Mutating a minibinder against a Thermodesulfovibrio aggregans helix-turn-helix protein

The helix-turn-helix target: MTIVMYNLNMDWNKEEIKWFRQLLGLTQEQMAKTLGVTQSYISHLERGKKIPNVLKRLLDCLYEKYRKEGKL

The starting binder, 82 residues: QEEEEEKEIVREIAKGKSIEEAEEKVIRIHQRIMKARSSGAGGKRSSILKRIMNLILDALAEAEESGDLSPLAKALAKALKQ

A model of the two together, with the target as the first chain:
Amino acid sequence: MTIVMYNLNMDWNKEEIKWFRQLLGLTQEQMAKTLGVTQSYISHLERGKKIPNVLKRLLDCLYEKYRKEGKL
Amino acid sequence: QEEEEEKEIVREIAKGKSIEEAEEKVIRIHQRIMKARSSGAGGKRSSILKRIMNLILDALAEAEESGDLSPLAKALAKALKQ
Repeated sequence: MTIVMYNLNMDWNKEEIKWFRQLLGLTQEQMAKTLGVTQSYISHLERGKKIPNVLKRLLDCLYEKYRKEGKL
Repeated sequence: QEEEEEKEIVREIAKGKSIEEAEEKVIRIHQRIMKARSSGAGGKRSSILKRIMNLILDALAEAEESGDLSPLAKALAKALKQ
């Protein structure tokens, strides 16, 4: 109940996922922990694996959280 | 082991007849993974849930591209056999 799906602010692709991770100073493993997936999955996303819409929604929520906290 | 609860989660997702229903269950799995991490007690269970999450996310990406739920059903069936 506590996770709120925000409207998309970005058109997520492999470059934007990598940029966001690096902006936050996270390793692929740390990003994987944040999203609830494996590190290998993050590595594949950054190499061009198709990003399902539900994951884009989760990424939007995470982006808004960090934007509000001033970490961006 | 937590295999029975894990299989229950996969069965619930398999009952979904649409991409949107599968997406809602992904959100629930994500919430369970995050809750287990914040409690600190769910390391093995969290790892299993992540593997299920990976499979479903892969299948959803294929289903969205094709408009067909067959990849999702196949991935879920494979997960239940493990």

The site combines nonpolar target residues (Leu35, Val37, Pro52, Val54, Leu58) with Thr38, Tyr41, Asn53 and the basic Lys49, Lys50 and Arg57. The binder meets it with helices 2 and 3. Every structure here, and every gain, loss or tie, is computed rather than measured. Mutations are always in the binder, and each variant is built from and compared with the working design, the best so far.

Design 1 changes Leu57, which touches target Tyr41 and Pro52, and Asp58, salt-bridged to target Lys49, both in helix 3. Is p.Leu57Phe + p.Asp58Ser a gain-of-affinity pair?

Result: No, predicted affinity is about unchanged, and neither is kept. Phe57 additionally reaches target Val37, Val54 and Leu58, while Ser58 loses the salt bridge. The effects may cancel.

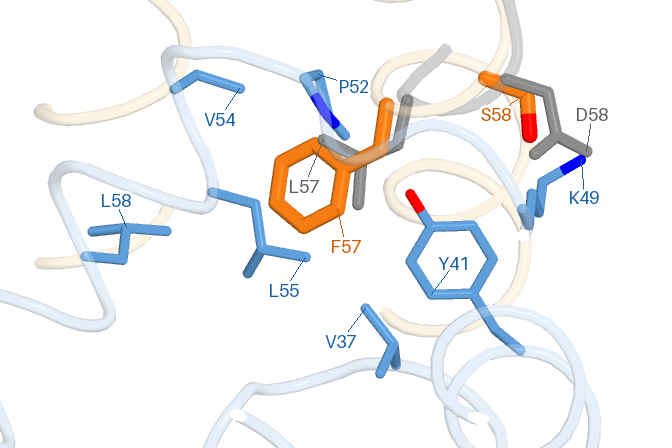
p.Leu57Phe + p.Asp58Ser, old side chains gray and new orange, with target residues including Tyr41, Lys49 and Pro52 in blue. Dashes in these pictures mark polar contacts in a single prediction; the text goes by what most predictions agree on, which may be fewer bonds.

Design 2 changes Glu64 in helix 3, which lies against target Pro52 and Asn53 and hydrogen-bonds to the latter's backbone. What happens to binding with p.Glu64Arg?

Result: It is predicted to fall sharply. No reliable binding arrangement emerges; a positive charge may be unwelcome near target Lys50 and Arg57.

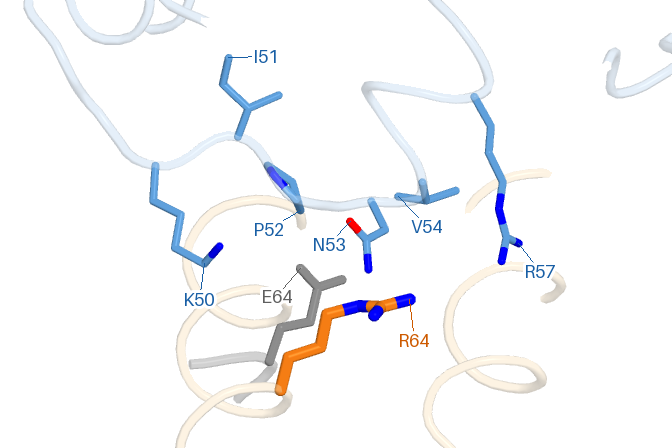
p.Glu64Arg overlaid on the earlier pose, near target Lys50, Asn53 and Arg57.

Design 3 changes Asn54 in helix 3, which hydrogen-bonds to target Thr38 and touches Tyr41. Does p.Asn54Met make a better binder?

Result: No, it is predicted to be little different. Methionine loses the hydrogen bonds but rests against target Val37, Thr38 and Tyr41, so nonpolar contact may compensate.

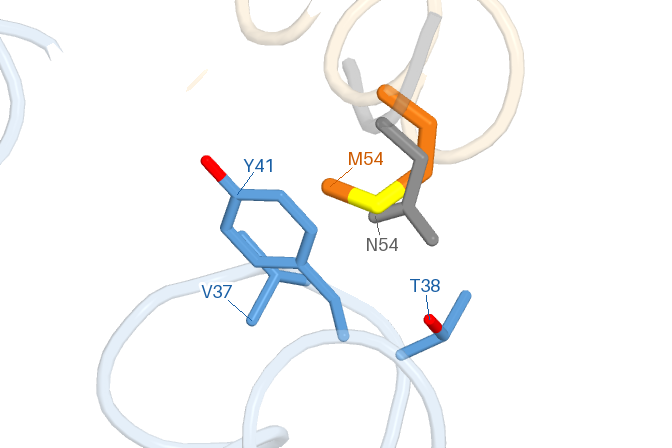
p.Asn54Met with target Val37, Thr38 and Tyr41.

Design 4 returns to Glu64, beside target Pro52 and Asn53. Is the p.Glu64Leu variant a stronger binder?

Result: No, it is predicted to be far weaker, and its placement is uncertain. Branched leucine may fit this spot poorly, and its side chain cannot hydrogen-bond.

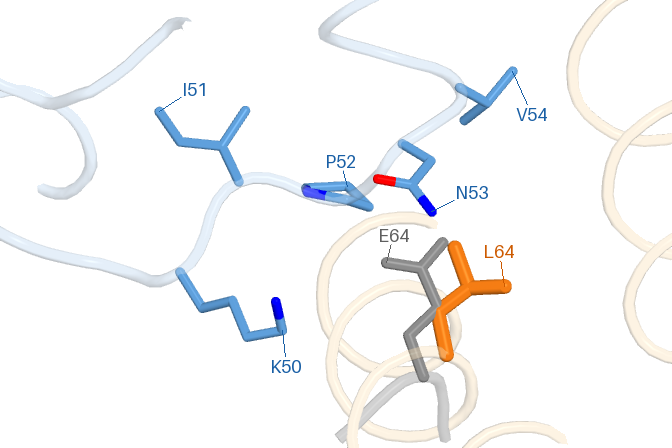
p.Glu64Leu overlaid on the earlier pose, near target Pro52 and Asn53.

Design 5 changes Asn54, the partner of target Thr38, and Ala61, which meets target Lys50 and Pro52 from helix 3. Is p.Asn54Phe + p.Ala61Arg a gain-of-affinity pair?

Result: No, predicted affinity drops greatly, with no dependable model of the complex. Either large side chain could crowd the interface.

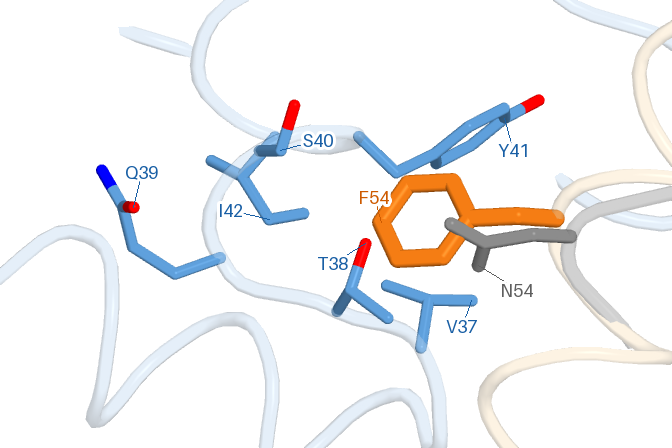
p.Asn54Phe overlaid on the earlier pose, near target Thr38 and Tyr41.

Design 6 changes Glu23 in helix 2, which touches target Val54 and pairs with Arg57, and Leu60 in helix 3, which grazes target Pro52 and Val54. What happens to binding with p.Glu23Ile + p.Leu60Tyr?

Result: It is expected to drop steeply, and the new contacts are unresolved. The lost charge, tyrosine's bulk or both could be responsible.

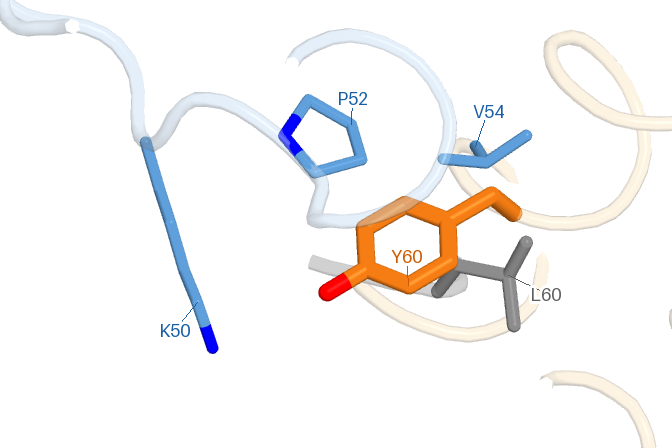
p.Leu60Tyr with target Lys50, Pro52 and Val54.

Design 7 changes only Leu57, next to target Tyr41 and Pro52. Does p.Leu57Phe make a better binder?

Result: Yes, it is predicted to, and this becomes the working design. The ring keeps both contacts and adds target Val37, Val54, Leu55 and Leu58, probably filling the hydrophobic patch more fully. Binder Leu60 also settles against target Val54. This suggests that Ser58 offset the benefit in design 1.

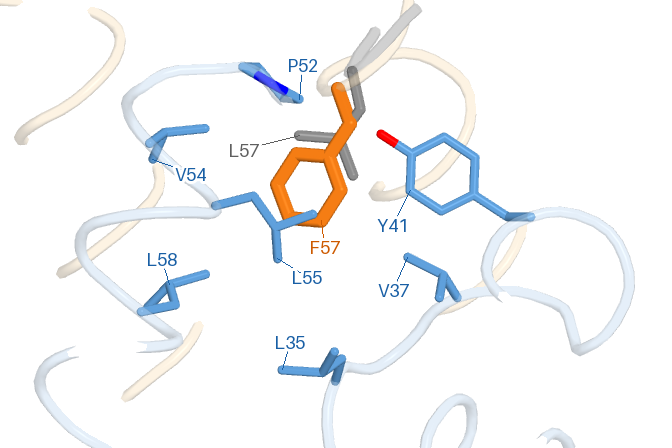
p.Leu57Phe with target Val37, Tyr41, Pro52 and Leu55.

Design 8 changes Phe57, in that patch, and Glu64, which here bonds to target Lys50 as well as Asn53. Is the p.Phe57Asn + p.Glu64Tyr variant a stronger binder?

Result: No, it is computed to be much weaker and cannot be placed reliably. Small, polar asparagine probably suits the patch badly, though tyrosine may contribute.

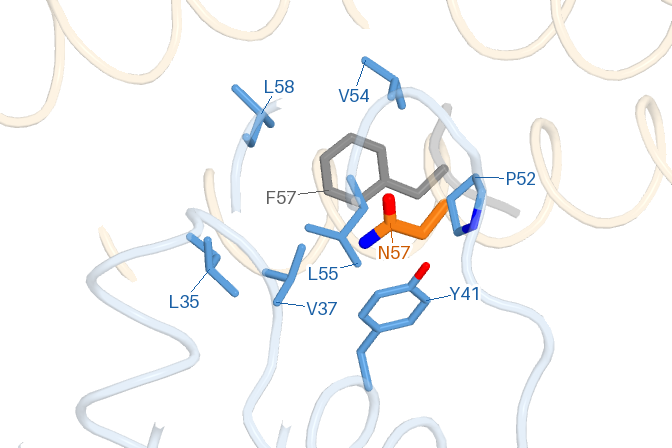
p.Phe57Asn overlaid on the earlier pose, near target Val37, Tyr41 and Pro52.

Design 9 changes Glu23, against target Val54, and its neighbour Glu24, which brushes target Arg57. Is p.Glu23Lys + p.Glu24Arg a gain-of-affinity pair?

Result: No, it greatly reduces predicted affinity. Lys23 still touches target Val54, but Arg24 finds no lasting partner, and binder Val26 and Ile27 lose contacts. Repulsion from target Arg57 may push helix 2 away.

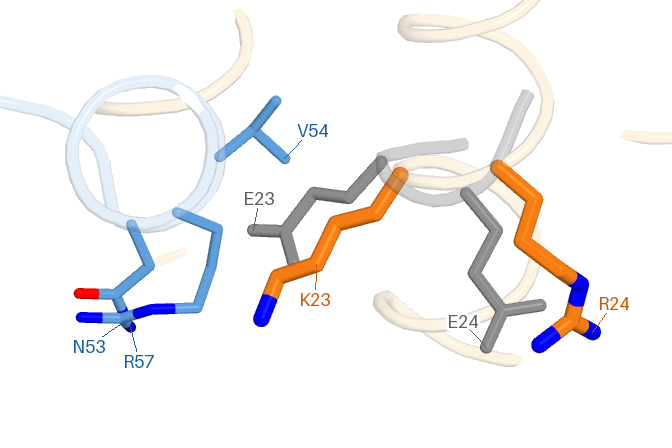
p.Glu23Lys + p.Glu24Arg with target Asn53, Val54 and Arg57.

Design 10 changes Ala36 in helix 2, which has no consistent target contact. What happens to binding with p.Ala36Val?

Result: It is predicted to stay put. Valine also stays clear of the target, which probably explains the tie.

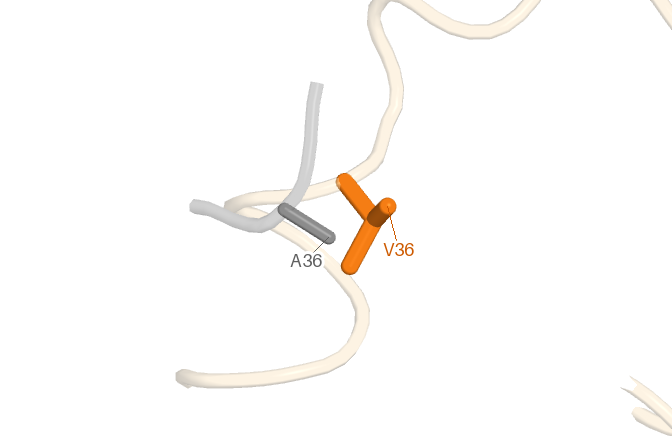
p.Ala36Val, with no target residue close enough to draw.

Design 11 changes Met53 in helix 3, which lies over target Gly36. Does p.Met53Glu make a better binder?

Result: No, the prediction is a far worse one, with no trustworthy pose. Burying a charge against glycine, without a compensating partner, is plausibly costly.

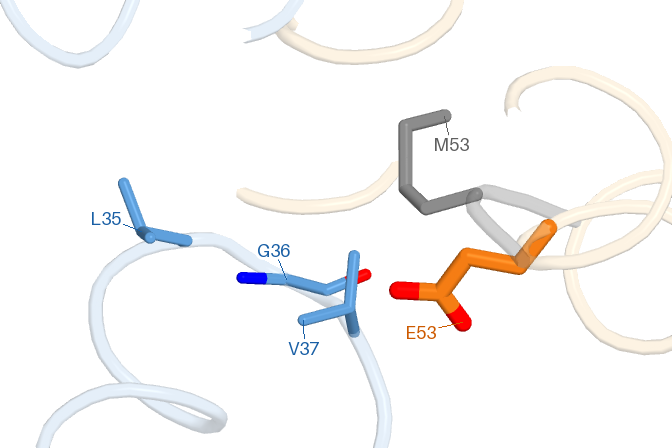
p.Met53Glu with target Leu35, Gly36 and Val37.

Design 12 changes Phe57, in the hydrophobic patch, and Ala61, against target Lys50 and Pro52. Is the p.Phe57Met + p.Ala61Leu variant a stronger binder?

Result: No, it is modelled as far weaker. Met57 retains only target Val54, Leu61 meets target Tyr41, Pro52 and Leu55, and binder Asn54 loses its hydrogen bonds to target Thr38. Removing the ring while adding bulk nearby seems to shift the binder.

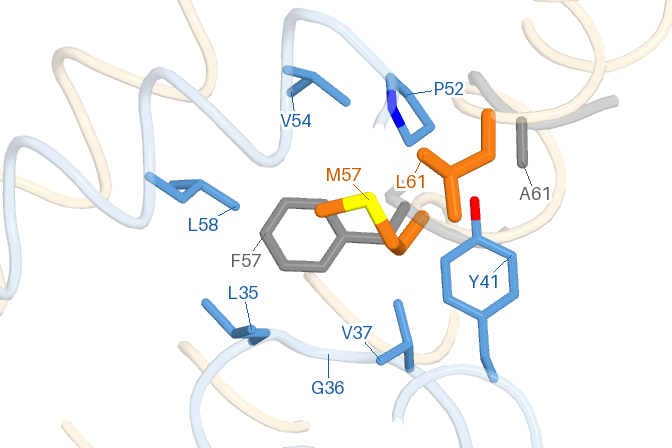
p.Phe57Met + p.Ala61Leu near target Tyr41, Pro52 and Val54, with the old binder overlaid on the new pose.

Design 13 changes Asn54 and Asp58, the partners of target Thr38 and Lys49. Is p.Asn54Asp + p.Asp58Ser a gain-of-affinity pair?

Result: No, predicted affinity is about the same. Asp54 preserves the hydrogen bonds to target Thr38, and Ser58 hydrogen-bonds to target Lys49. These polar substitutes may suffice, despite some contacts lost elsewhere.

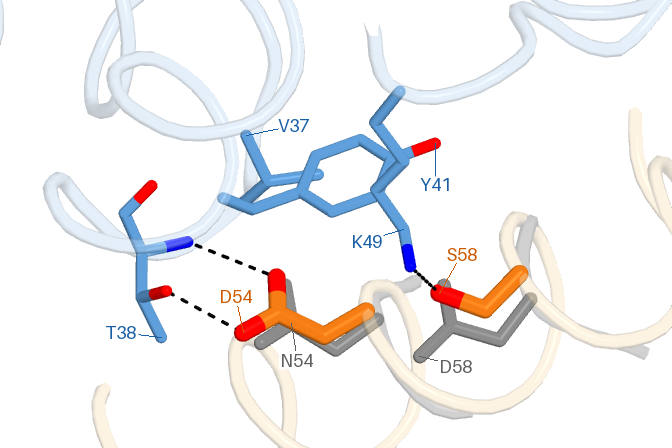
p.Asn54Asp + p.Asp58Ser with target Thr38, Tyr41 and Lys49.

Design 14 changes Arg37 in helix 2, currently without a stable target contact, and binder Lys50 in helix 3, which touches target Val37 and Thr38. What happens to binding with p.Arg37Leu + p.Lys50Arg?

Result: It is predicted to go up, and both mutations join Phe57 in the working design. Arg50 forms a salt bridge with target Glu29, hydrogen-bonds to the target's Val37 backbone and reaches Gly36, which Leu37 only skims. Arginine's broad guanidinium group may explain the gain, but neither mutation is tested alone.

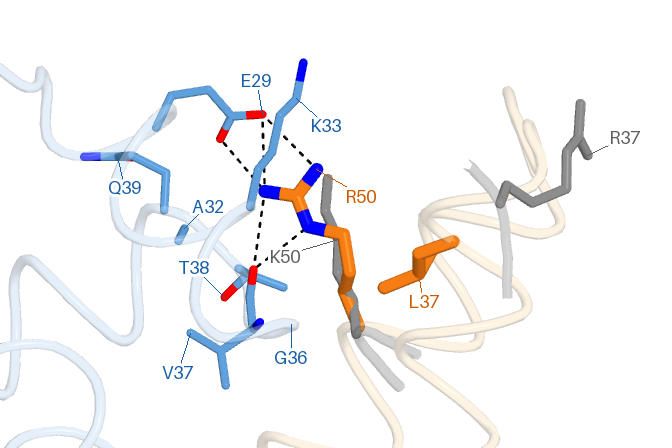
p.Arg37Leu + p.Lys50Arg with target Glu29, Gly36, Val37 and Thr38.

Design 15 changes Glu62 in helix 3, which has no regular partner on the target. Does p.Glu62Ala make a better binder?

Result: No, it is expected to bind much the same. Alanine has no partner either, so the position probably contributes little.

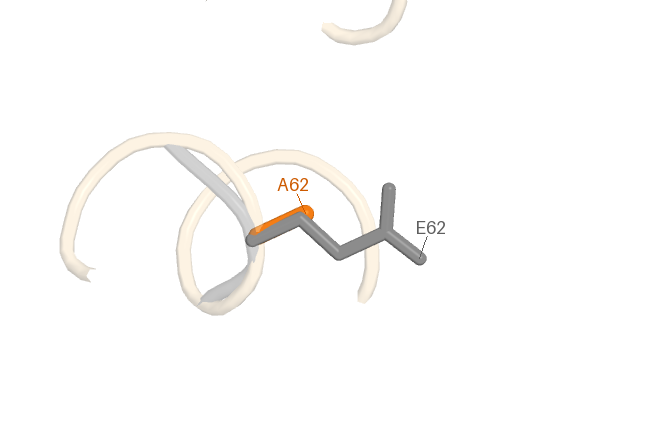
p.Glu62Ala, with no target residue near enough to show.

Design 16 changes Phe57, against target Val37, Tyr41, Pro52 and Leu55, and Glu64, bonded to target Asn53. Is the p.Phe57Trp + p.Glu64Gly variant a stronger binder?

Result: No, it is predicted to be weaker. Trp57 trades target Val37 for Val54, while Gly64 gives up glutamate's contacts and may loosen the helix. Their separate costs are unknown.

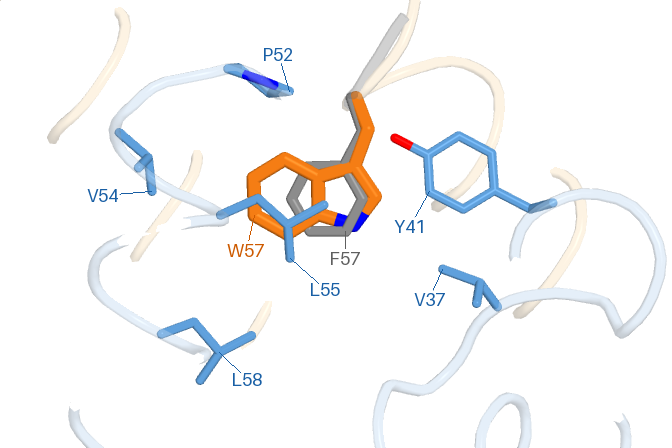
p.Phe57Trp with target Val37, Tyr41, Pro52 and Val54.

Design 17 changes Glu24, at the fringe of target Arg57, and Glu64, against target Pro52 and Asn53. Is p.Glu24Gly + p.Glu64Met a gain-of-affinity pair?

Result: No, computed affinity hardly moves. Gly24 has no lasting contact, and Met64 keeps both neighbours without the hydrogen bond, which appears dispensable here. Unbranched methionine may mimic glutamate's shape better than leucine does, although the rest of the binder also differs from design 4.

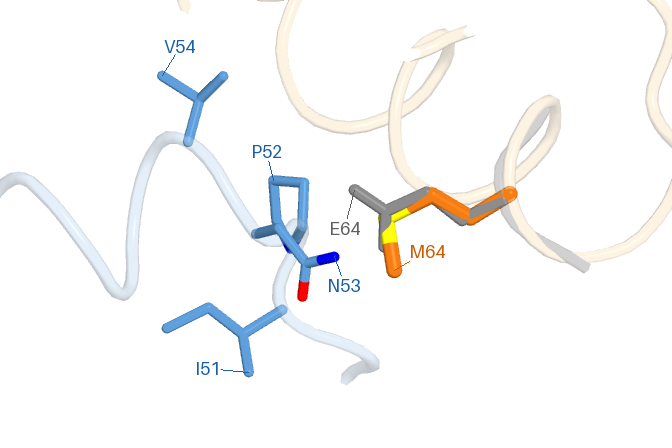
p.Glu64Met with target Pro52 and Asn53.

Design 18 changes Asn54, hydrogen-bonded to target Thr38, and Glu65 in helix 3, salt-bridged to target Lys50. What happens to binding with p.Asn54Leu + p.Glu65Phe?

Result: It is predicted to fall sharply. Both new side chains touch the old partners without the polar bonds, and binder Arg50 loses its bridge to target Glu29. Since methionine is tolerated at 54, leucine's shape or the lost salt bridges may matter more than the hydrogen bonds.

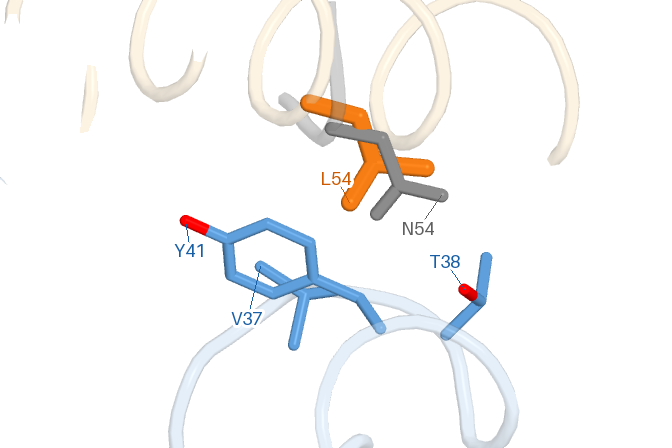
p.Asn54Leu with target Val37, Thr38 and Tyr41.

The best overall is design 14, carrying p.Arg37Leu + p.Lys50Arg + p.Leu57Phe. It is predicted to bind far better than the start, with a confidently modelled interface.

Its sequence: QEEEEEKEIVREIAKGKSIEEAEEKVIRIHQRIMKALSSGAGGKRSSILRRIMNLIFDALAEAEESGDLSPLAKALAKALKQ

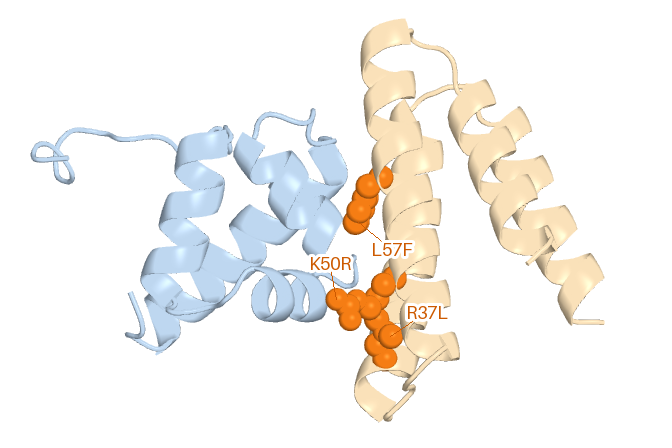
The final complex, target pale blue and binder pale orange, with side chains that differ from the start as orange spheres.

The predictions favor a binder anchored by helix 3, with phenylalanine at 57 against target Val37, Tyr41, Pro52 and Leu55. They also favor arginine at 50, tested only alongside Leu37, reaching target Glu29 and the Val37 backbone. Binder Met53, Leu60 and small Ala61 supply nonpolar contact, while Glu23, Asp58 and Glu65 pair with target Arg57, Lys49 and Lys50, respectively. Position 54 accepts asparagine, methionine or, in one pair, aspartate. Position 64 accepts glutamate or, in one pair, methionine.

They disfavor glutamate at 53, arginine or leucine at 64, and positive charges at 23 and 24 together. On the less certain evidence of paired mutations, they also argue against replacing Phe57, enlarging 60 or 61, or exchanging the acids at 23 and 65 for hydrophobic side chains.